# Substitutions in an antibody Fv against a DUF1697 protein

The target is a DUF1697 domain-containing protein from Zunongwangia.

Target sequence: MKTYIAILKGINVGGHKKIMMADLRKMLCEISYIGEVNTYIQSGNIVFKASEENTDVLENLIQQKIADHYGFEVSTIVLSKENLSSIIDSNPYAEEEIKRLHCCFFKTDPILENRQKLETFDASPDAFTVGNSCMYICCATERYSKSNINNSVAEKILKIECTTRNWKTCTKLLEMLENL

Starting Fv, with VH and VL each numbered sequentially: VH: EVKLHQSGAELVNPGASVKISCKAPGYTFRFIWSEWVKQRPGHGLEWIGEIDVRSGQTNYNEKFKDKATFTADTSSNTAYMQLSSLTSDDSAVYYCAKADFKYWGQGTTVTVSS VL: DIELTQSPSSMYASLGERVTITCKASQDIEEALNWFQQKPGKSPKTLIYHAAKLADGVPSRFSGSGSGQDYSLIISSLEFEDMGIYYCLQGFGFSPTFGGGTKLELK

Predicted starting complex, target first:
């Protein structure tokens, strides 16, 4: 089996889309191609083993299982260990204070026109760089809620679904993958 | 079994500096963070901070920001912690750890003479 | 910083007893809590990850539970080798913090 992460969009926020992590782990282990399942905090960060190598298939299996069990849809991004490692190693802001750093993951590849629109967006004083299948954010302050660049801005411009995690979470997930 | 090897015990004068090393086997390069932990005799454990040996990115406990300085040598997979302006409160065993605290060094005792 | 309060600070127990050690966080840490054992003169050893996941090679008499702010380490039947100091650690915040420790001694 190979190792993957899954990140769930918008669960356990403001009393919406409530999912107990113990239930999630048990439910995902029922999927035939999925083995050992671990979670990190309650925002839906999943580290798992799978025999299926197609990440689009894994995304659909997880999304369908959640929809069948809970009755609501949760957009899911699945990355291989190699893809996550590459994203982490490519962060141009890696020397900045970790509390200012976030990564916005793209569920699908945006069309070139939309990517170019995002690349020219003026987020000052906040900084960002569009990478391969993600956007790196370096907030001017430690307050992400005040950033001019965020998950919603990326989704609006790119016209795709995105999910954002702070950098500590991103690095924690890779460490969990390395320990599987 | 992963073994982290720390430098030996130090006996130092007040006001001096000391530099502690933590060498990991090369096959552990994939672990991102090297952690540093302080333990005074009869006291608990206290997180000092962490460094990514590959990138040099650091994250300090605010309490230790002016006391500890982390560096790394990527080629030797070695993390370093320098403690400056030593006082008797700095006398402790210092540990390094990796892989979300799964692997620990043997500890380095620092004794600041009176 | 997120504070962790361990209880008790020390205790005596007999072989075969069920032992419970608690860790209370100053805020919700979303199950990002680890438990460690430290024997005299040794480095800490991880027992439990993420509130309830037993680390490899740790006897099944050890277990963890809890959510939100309240967490427990349980030894179902105390053995002689279980003497030592137990620590909790939260990994939710940008600055991990340890609990104050619980010294476990045999009667």
């Amino acid at each position: 089996m190979k190792t993957y992460i899954a990140i769930l969009k918008g669960i356990n926020v403001g009393g919406h889309k409530k999912i107990m992590m113990a239930d999630l782990r048990k439910m995902l282990c029922e999927i035939s191609y999925i083995g050992e399942v671990n979670t990190y905090i309650q925002s839906g960060n999943i580290v798992f083993k799978a025999s299926e190598e197609n990440t689009d298939v894994l995304e659909n299996l997880i999304q369908q299982k959640i929809a069948d069990h809970y009755g609501f849809e949760v957009s899911t991004i699945v990355l291989s260990k190699e893809n996550l490692s590459s994203i982490i190693d490519s962060n141009p802001y890696a020397e900045e204070e970790i509390k200012r750093l976030h990564c916005c993951f793209f569920k699908t590849d945006p069309i070139l026109e939309n990517r170019q629109k995002l690349e020219t967006f003026d987020a000052s004083p906040d900084a960002f760089t569009v990478g391969n299948s993600c956007m790196y954010i370096c907030c001017a302050t430690e307050r992400y809620s005040k950033s001019n660049i965020n998950n919603s801005v990326a989704e609006k411009i790119l016209k795709i679904e995105c999910t954002t995690r702070n950098w500590k979470t991103c690095t924690k997930l890779l460490e969990m993958l390395e320990n599987l | 079994e992963v073994k982290l090897h720390q430098s030996g015990a130090e006996l130092v004068n007040p006001g001096a500096s000391v530099k502690i090393s933590c060498k990991a086997p090369g096959y552990t390069f994939r672990f991102i963070w090297s952690e540093w932990v302080k333990q005074r005799p009869g006291h608990g454990l206290e997180w000092i901070g962490e460094i990514d040996v590959r990138s040099g990115q650091t994250n300090y406990n605010e309490k230790f920001k002016d006391k500890a300085t982390f560096t790394a040598d990527t080629s030797s997979n070695t993390a370093y912690m320098q403690l400056s302006s030593l006082t008797s409160d700095d006398s402790a065993v210092y540990y390094c750890a990796k892989a979300d605290f799964k692997y620990w060094g043997q500890g380095t005792t620092v004794t600041v003479s009176s | 910083d997120i504070e962790l309060t361990q209880s008790p600070s020390s205790m005596y127990a007999s072989l075969g007893e069920r032992v419970t050690i608690t860790c209370k966080a100053s805020q919700d840490i979303e199950e990002a809590l680890n438990w460690f054992q430290q024997k005299p003169g040794k480095s800490p050893k991880t027992l439990i990850y993420h509130a309830a996941k037993l680390a490899d090679g740790v006897p099944s008499r050890f277990s963890g539970s809890g959510s939100g702010q309240d967490y427990s380490l349980i030894i179902s039947s105390l053995e002689f080798e279980d003497m030592g100091i137990y620590y909790c650690l939260q990994g939710f915040g940008f600055s991990p913090t340890f609990g104050g420790g619980t010294k476990l001694e045999l009667k």

All structures and binding effects described here come from a computational model, and none has been measured.

1. What does VH D100F do in CDR-H3? It is predicted to bind far worse. VH Asp100 lies against target Lys172 and forms a salt bridge with it, whereas with phenylalanine the Fv cannot be placed reliably. In this setting the ring apparently fails to make up for the lost charge pair, and the starting design remains the parent.

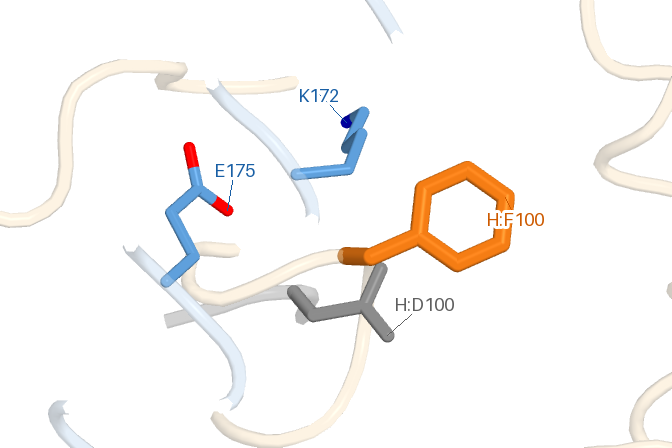
VH D100F near target Lys172 and Glu175, with the old side chain in gray, the new one in orange and target residues in blue. Dashes in these pictures mark polar contacts in a single prediction; the text goes by what most predictions agree on, which may be fewer bonds.

2. How does VH D52F + A99L, in CDR-H2 and CDR-H3, fare? Predicted affinity is much higher, and this becomes the parent. VH Asp52 has no stable contact, but Phe52 rests on target Thr171. VH Ala99 only grazes target Asn179, while Leu99 packs against both Glu175 and Asn179. Nearby, VH Phe31 gains target Leu174, VH Arg30 loses its salt bridge to target Glu178, and VH Ile32 leaves target Thr171. Larger nonpolar side chains probably cover this helix better, though neither substitution can be credited alone.

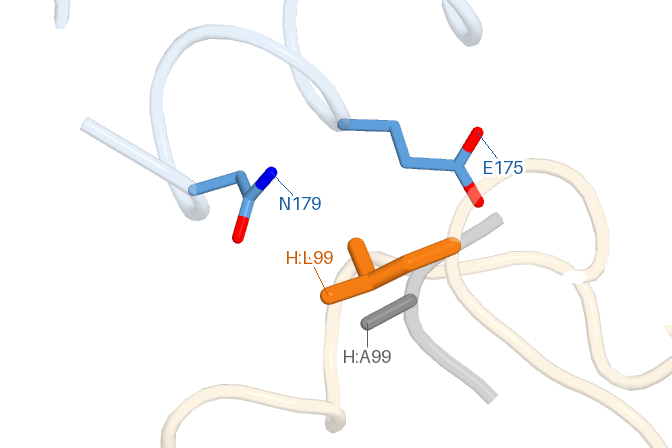
VH A99L beside target Glu175 and Asn179.

3. What follows from adding a hydroxyl with VH F52Y? The substitution is computed to be strongly unfavorable. The parent's VH Phe52 packs against target Thr171, but the tyrosine variant yields no dependable model of the complex. One possibility is that the site has neither room nor a hydrogen-bond partner for the hydroxyl. Phenylalanine stays.

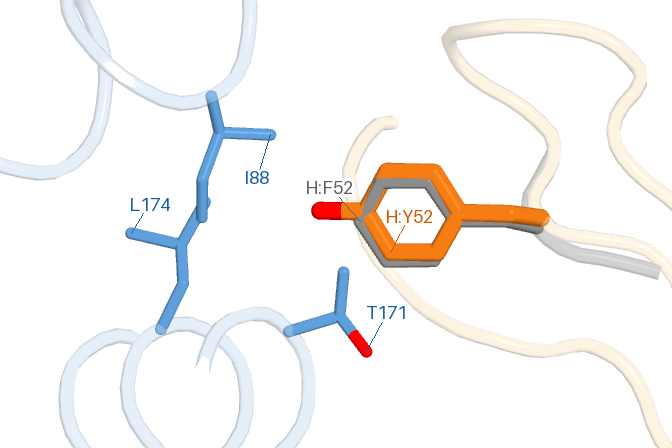
VH F52Y among target Ile88, Thr171 and Leu174.

4. How does CDR-H1 respond to VH I32K? The change is expected to hurt greatly and is dropped. VH Ile32 sits against target Glu175, and although lysine might seem a natural partner for that acid, the model finds no convincing arrangement with it. The position may depend on compact, branched packing that a long, charged side chain cannot supply.

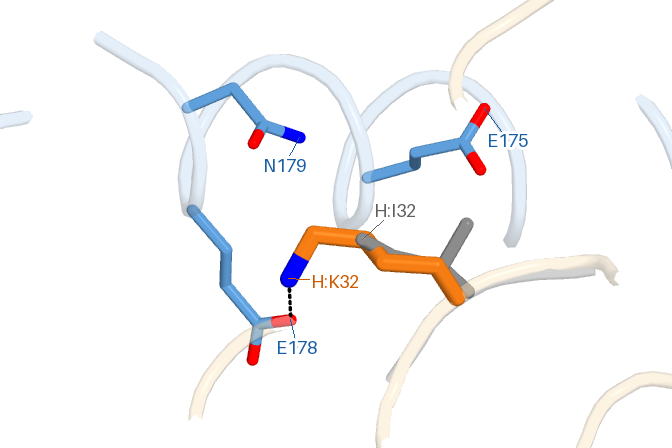
VH I32K with target Glu175, Glu178 and Asn179.

5. What about VL K53L + F94V, in CDR-L2 and CDR-L3? Predicted affinity is lower, so the parent stands. Leucine cannot make the hydrogen bond from VL Lys53 to target Asn38. VL Phe94 spans target Ile98, Lys99, Asn166 and Lys168, while the smaller valine packs only against Lys99, with a hydrogen bond from its backbone to Lys168. Either the lost polar contact or the reduced packing could be responsible.

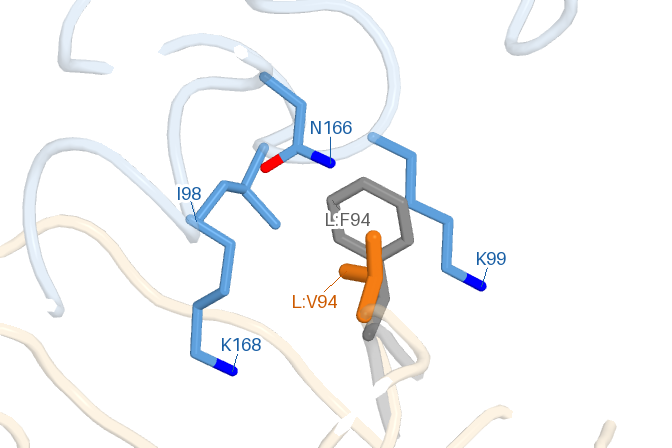
VL F94V with target Ile98, Lys99, Asn166 and Lys168.

6. Does VH K102T in CDR-H3 make a difference? Predicted binding is essentially unchanged. VH Lys102 only brushes target Asn179, and threonine makes no lasting contact, so there seems to be little direct interaction to lose. The parent keeps lysine.

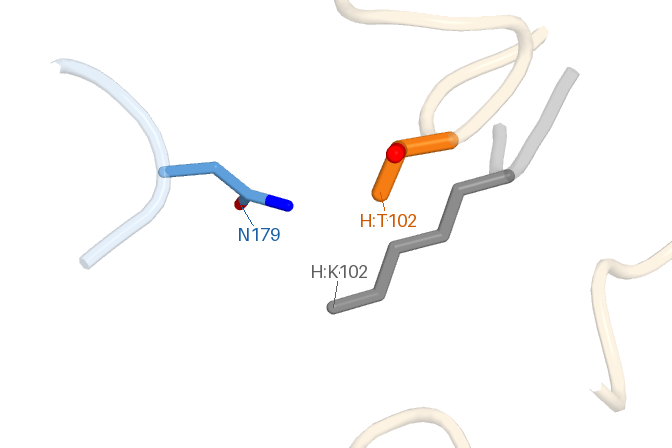
VH K102T near target Asn179.

7. What happens with VH Q57L + VL E30Q, in CDR-H2 and CDR-L1? The pair is predicted to bind worse and is set aside. VH Gln57 hydrogen-bonds to target Trp167 and to the backbone of Ala94 and Glu96, and leucine trades this network for packing against target Ile98. VL Gln30 keeps the glutamate's hydrogen bond to the target Gln42 backbone but leaves Ile41, and the VL Gly91 backbone loses its bond to target Tyr40. The missing hydrogen bonds are a plausible cost, but the two substitutions cannot be separated here.

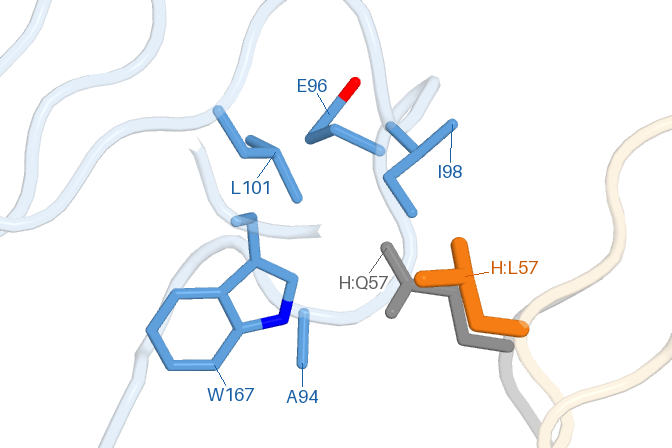
VH Q57L among target Ala94, Glu96, Ile98, Leu101 and Trp167.

8. What is the effect of VH L99G + VL G93S, one in each CDR3? It is computed to be unfavorable, and neither is kept. Glycine reduces the packing of VH Leu99 against target Glu175 and Asn179 to a glancing touch. VL position 93 just skims target Lys168 as either glycine or serine. Losing the leucine looks the likelier cause, although serine could also alter its loop.

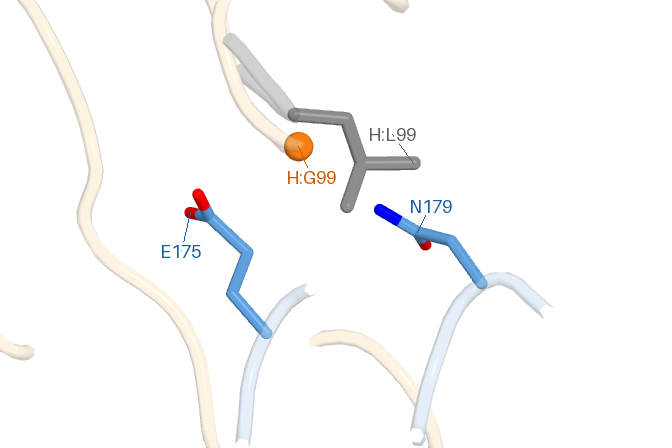
VH L99G beside target Glu175 and Asn179.

9. How does VL E30N compare with the parent? Predicted affinity is much lower, so glutamate stays. VL Glu30 packs against target Ile41 and Gln42 and hydrogen-bonds to the Gln42 backbone, while asparagine keeps only the Gln42 packing. Hydrogen bonds from VL Lys53 to target Asn38 and from VL Gly91 to target Tyr40 also disappear, despite some new packing by VH Trp33 and Gln57. A shorter, neutral side chain seems to hold this edge of the interface less well.

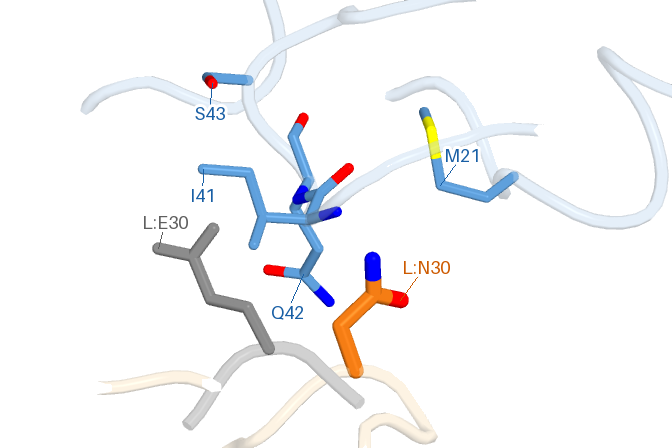
VL E30N with target Met21, Ile41, Gln42 and Ser43.

10. What comes of exchanging one positive side chain for another with VH K102R? It is expected to help, and the variant becomes the parent. The contacts do not explain why. VH Lys102 hardly reaches target Asn179, and arginine has no consistent partner on the target. Meanwhile VH Phe31 loses its packing against target Leu174 and Glu178, and VL Gly91 loses its bond to target Tyr40.

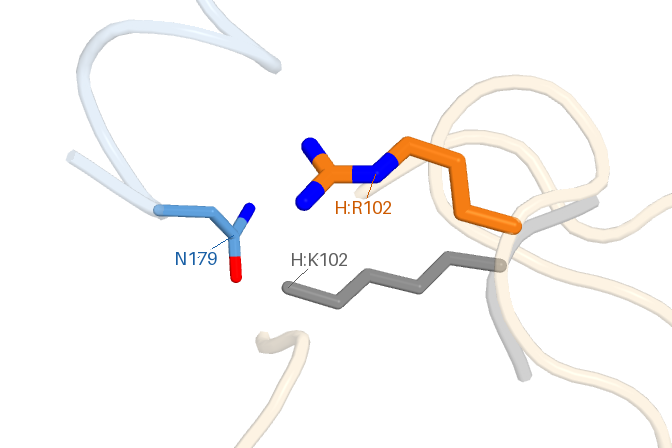
VH K102R near target Asn179.

11. What does VH D100F do in the current parent? It is predicted to bind better and is carried forward. VH Asp100 forms a salt bridge with target Lys172, whereas the ring packs against target Tyr40, Lys172 and Met176. VH Glu35 now supplies a salt bridge to that lysine, and VH Phe29 gains contact with target Asn179. The same substitution is strongly unfavorable in trial 1, so its effect depends on the changes adopted since. Perhaps they let the ring settle while the lysine keeps an acidic partner.

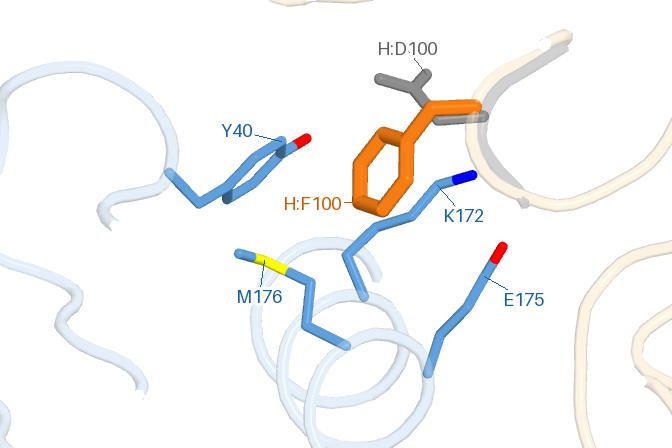
VH D100F among target Tyr40, Lys172, Glu175 and Met176.

12. How does VL E30Q behave by itself? It is computed to be highly unfavorable and is not adopted. Glutamine preserves the packing against target Ile41 and Gln42 and the bond to the Gln42 backbone, so local contacts offer no explanation. Farther away, VH Phe100 leaves target Tyr40, VH Phe29 leaves target Asn179, and VH Arg54 loses a salt bridge to target Glu178. Taken with the asparagine result, this suggests that the negative charge matters.

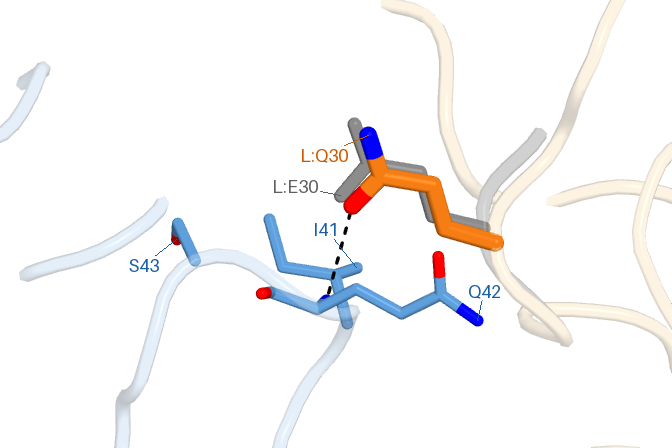
VL E30Q beside target Ile41, Gln42 and Ser43.

13. What if the CDR-H3 ring is changed by VH F100H? Predicted affinity is far lower. VH Phe100 lies against target Tyr40, Lys172 and Met176, but histidine makes only marginal contact with target Lys172 and Glu175. Its smaller, more polar ring is probably a poor match for the tyrosine and methionine surfaces. The parent is unchanged.

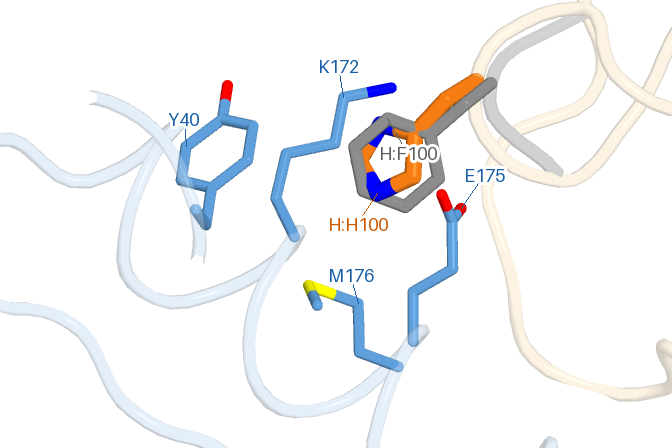
VH F100H with target Tyr40, Lys172, Glu175 and Met176.

14. Where does VL E31Y in CDR-L1 lead? It is expected to hurt substantially, and glutamate is retained. VL Glu31 hydrogen-bonds to target Gln42, while tyrosine instead packs against target Met21 and Gln42. Across the interface, VH Arg54 exchanges its salt bridge with target Glu178 for a hydrogen bond to Ser85, and VH Phe29 loses target Asn179. The added packing apparently cannot replace the glutamate's hydrogen bond or charge.

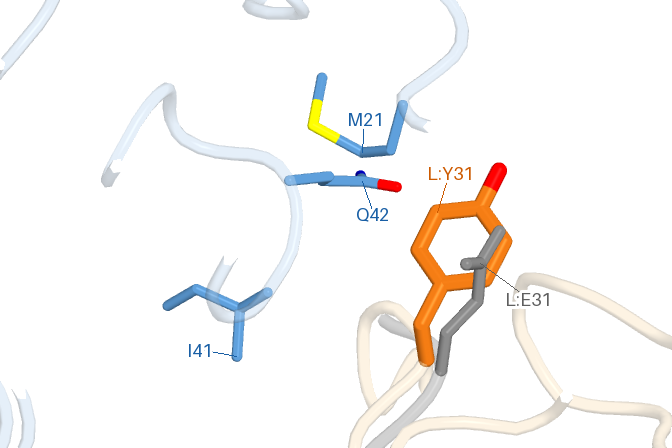
VL E31Y near target Met21, Ile41 and Gln42.

15. How does CDR-L2 take VL K53Q? The variant is predicted to bind much worse, so lysine stays. VL Lys53 hydrogen-bonds to Asn38 on a target strand, which glutamine scarcely reaches. The salt bridge from VH Arg54 to target Glu178 is lost as well. Since leucine also loses the Asn38 bond, lysine's reach or charged tip may be what this site needs.

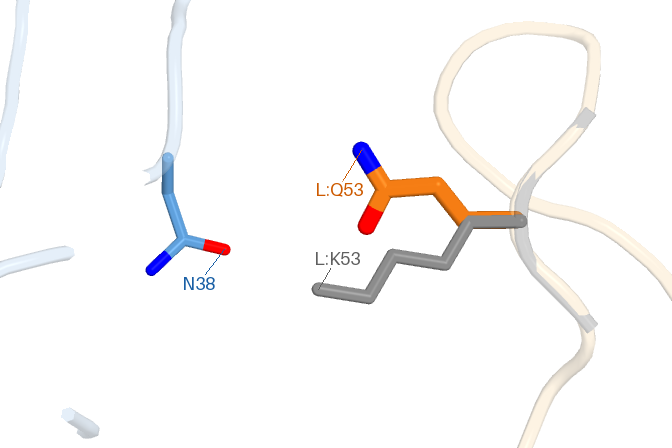
VL K53Q beside target Asn38.

16. What results from the aliphatic substitution VH F100L? It is computed to be very unfavorable and is discarded. VH Phe100 contacts target Tyr40, Lys172 and Met176, while leucine gives no trustworthy structure to compare. Alongside histidine, it suggests that neither a ring nor nonpolar character is enough alone in this parent.

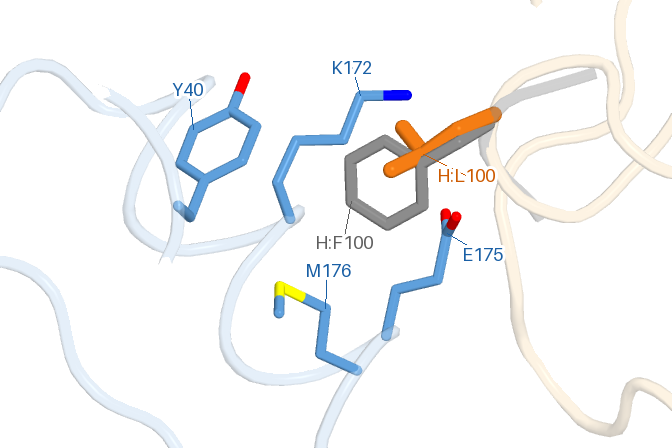
VH F100L among target Tyr40, Lys172, Glu175 and Met176.

17. Does VH V53L in CDR-H2 alter the picture? Predicted affinity stays about the same. Neither valine nor leucine holds a contact with the target, which probably explains the tolerance, although VH Gln57 loses its packing against target Ala94. Valine is kept.

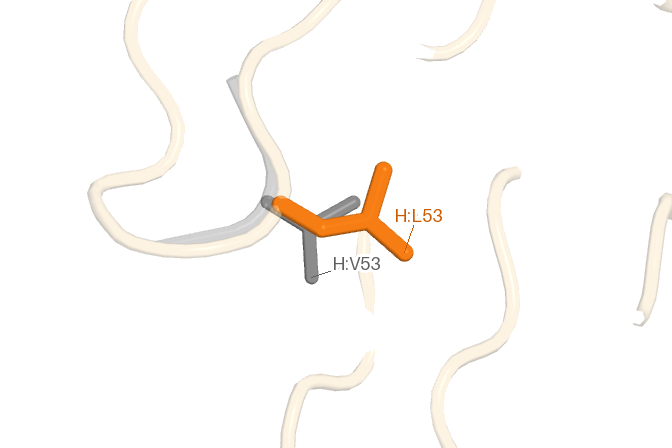
VH V53L, with no target residue close enough to be drawn.

The best design overall is the one from trial 11. It carries VH D52F + A99L + D100F + K102R with VL unchanged, and it is predicted to bind far better than the starting Fv, through a confidently modelled interface.

Final sequence: VH: EVKLHQSGAELVNPGASVKISCKAPGYTFRFIWSEWVKQRPGHGLEWIGEIFVRSGQTNYNEKFKDKATFTADTSSNTAYMQLSSLTSDDSAVYYCAKLFFRYWGQGTTVTVSS VL: DIELTQSPSSMYASLGERVTITCKASQDIEEALNWFQQKPGKSPKTLIYHAAKLADGVPSRFSGSGSGQDYSLIISSLEFEDMGIYYCLQGFGFSPTFGGGTKLELK

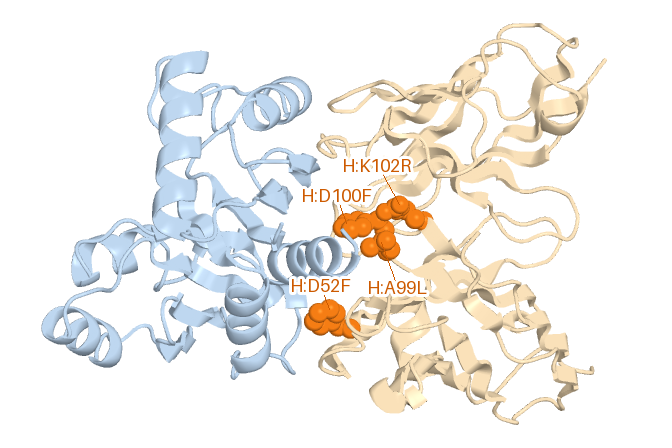
The whole final complex, with the target in pale blue, the binder in pale orange and side chains that differ from the start as orange spheres.

Against this target, the predictions favor large nonpolar side chains along the helix that runs from target Trp167 to Asn179. VH Phe52 and Leu99, introduced together, join VH Ile32 and Trp33 there, and VH Phe100 bridges that helix and target Tyr40. Phenylalanine at VH 100 is favored only in the design carrying the other three substitutions, where VH Glu35 pairs with target Lys172. Arginine is preferred at VH 102, for reasons the contacts do not reveal.

Around this core, the predictions favor keeping the polar contacts: glutamates at VL 30 and 31 facing target Gln42, and lysine at VL 53 facing target Asn38. The hydrogen bonds of VH Gln57 and the broad ring of VL Phe94 also look worth keeping, though that evidence comes from paired substitutions. Modelled salt bridges from VH Glu50 to target Lys168, and from VH Arg54 to target Asp89 and Glu178, remain untested.

The changes to avoid, on these predictions, are tyrosine at VH 52, lysine at VH 32, histidine or leucine at VH 100, and probably glycine at VH 99. The same goes for neutral replacements at VL 30, 31 and 53, where even a swap as conservative as VL E30Q is expected to hurt badly.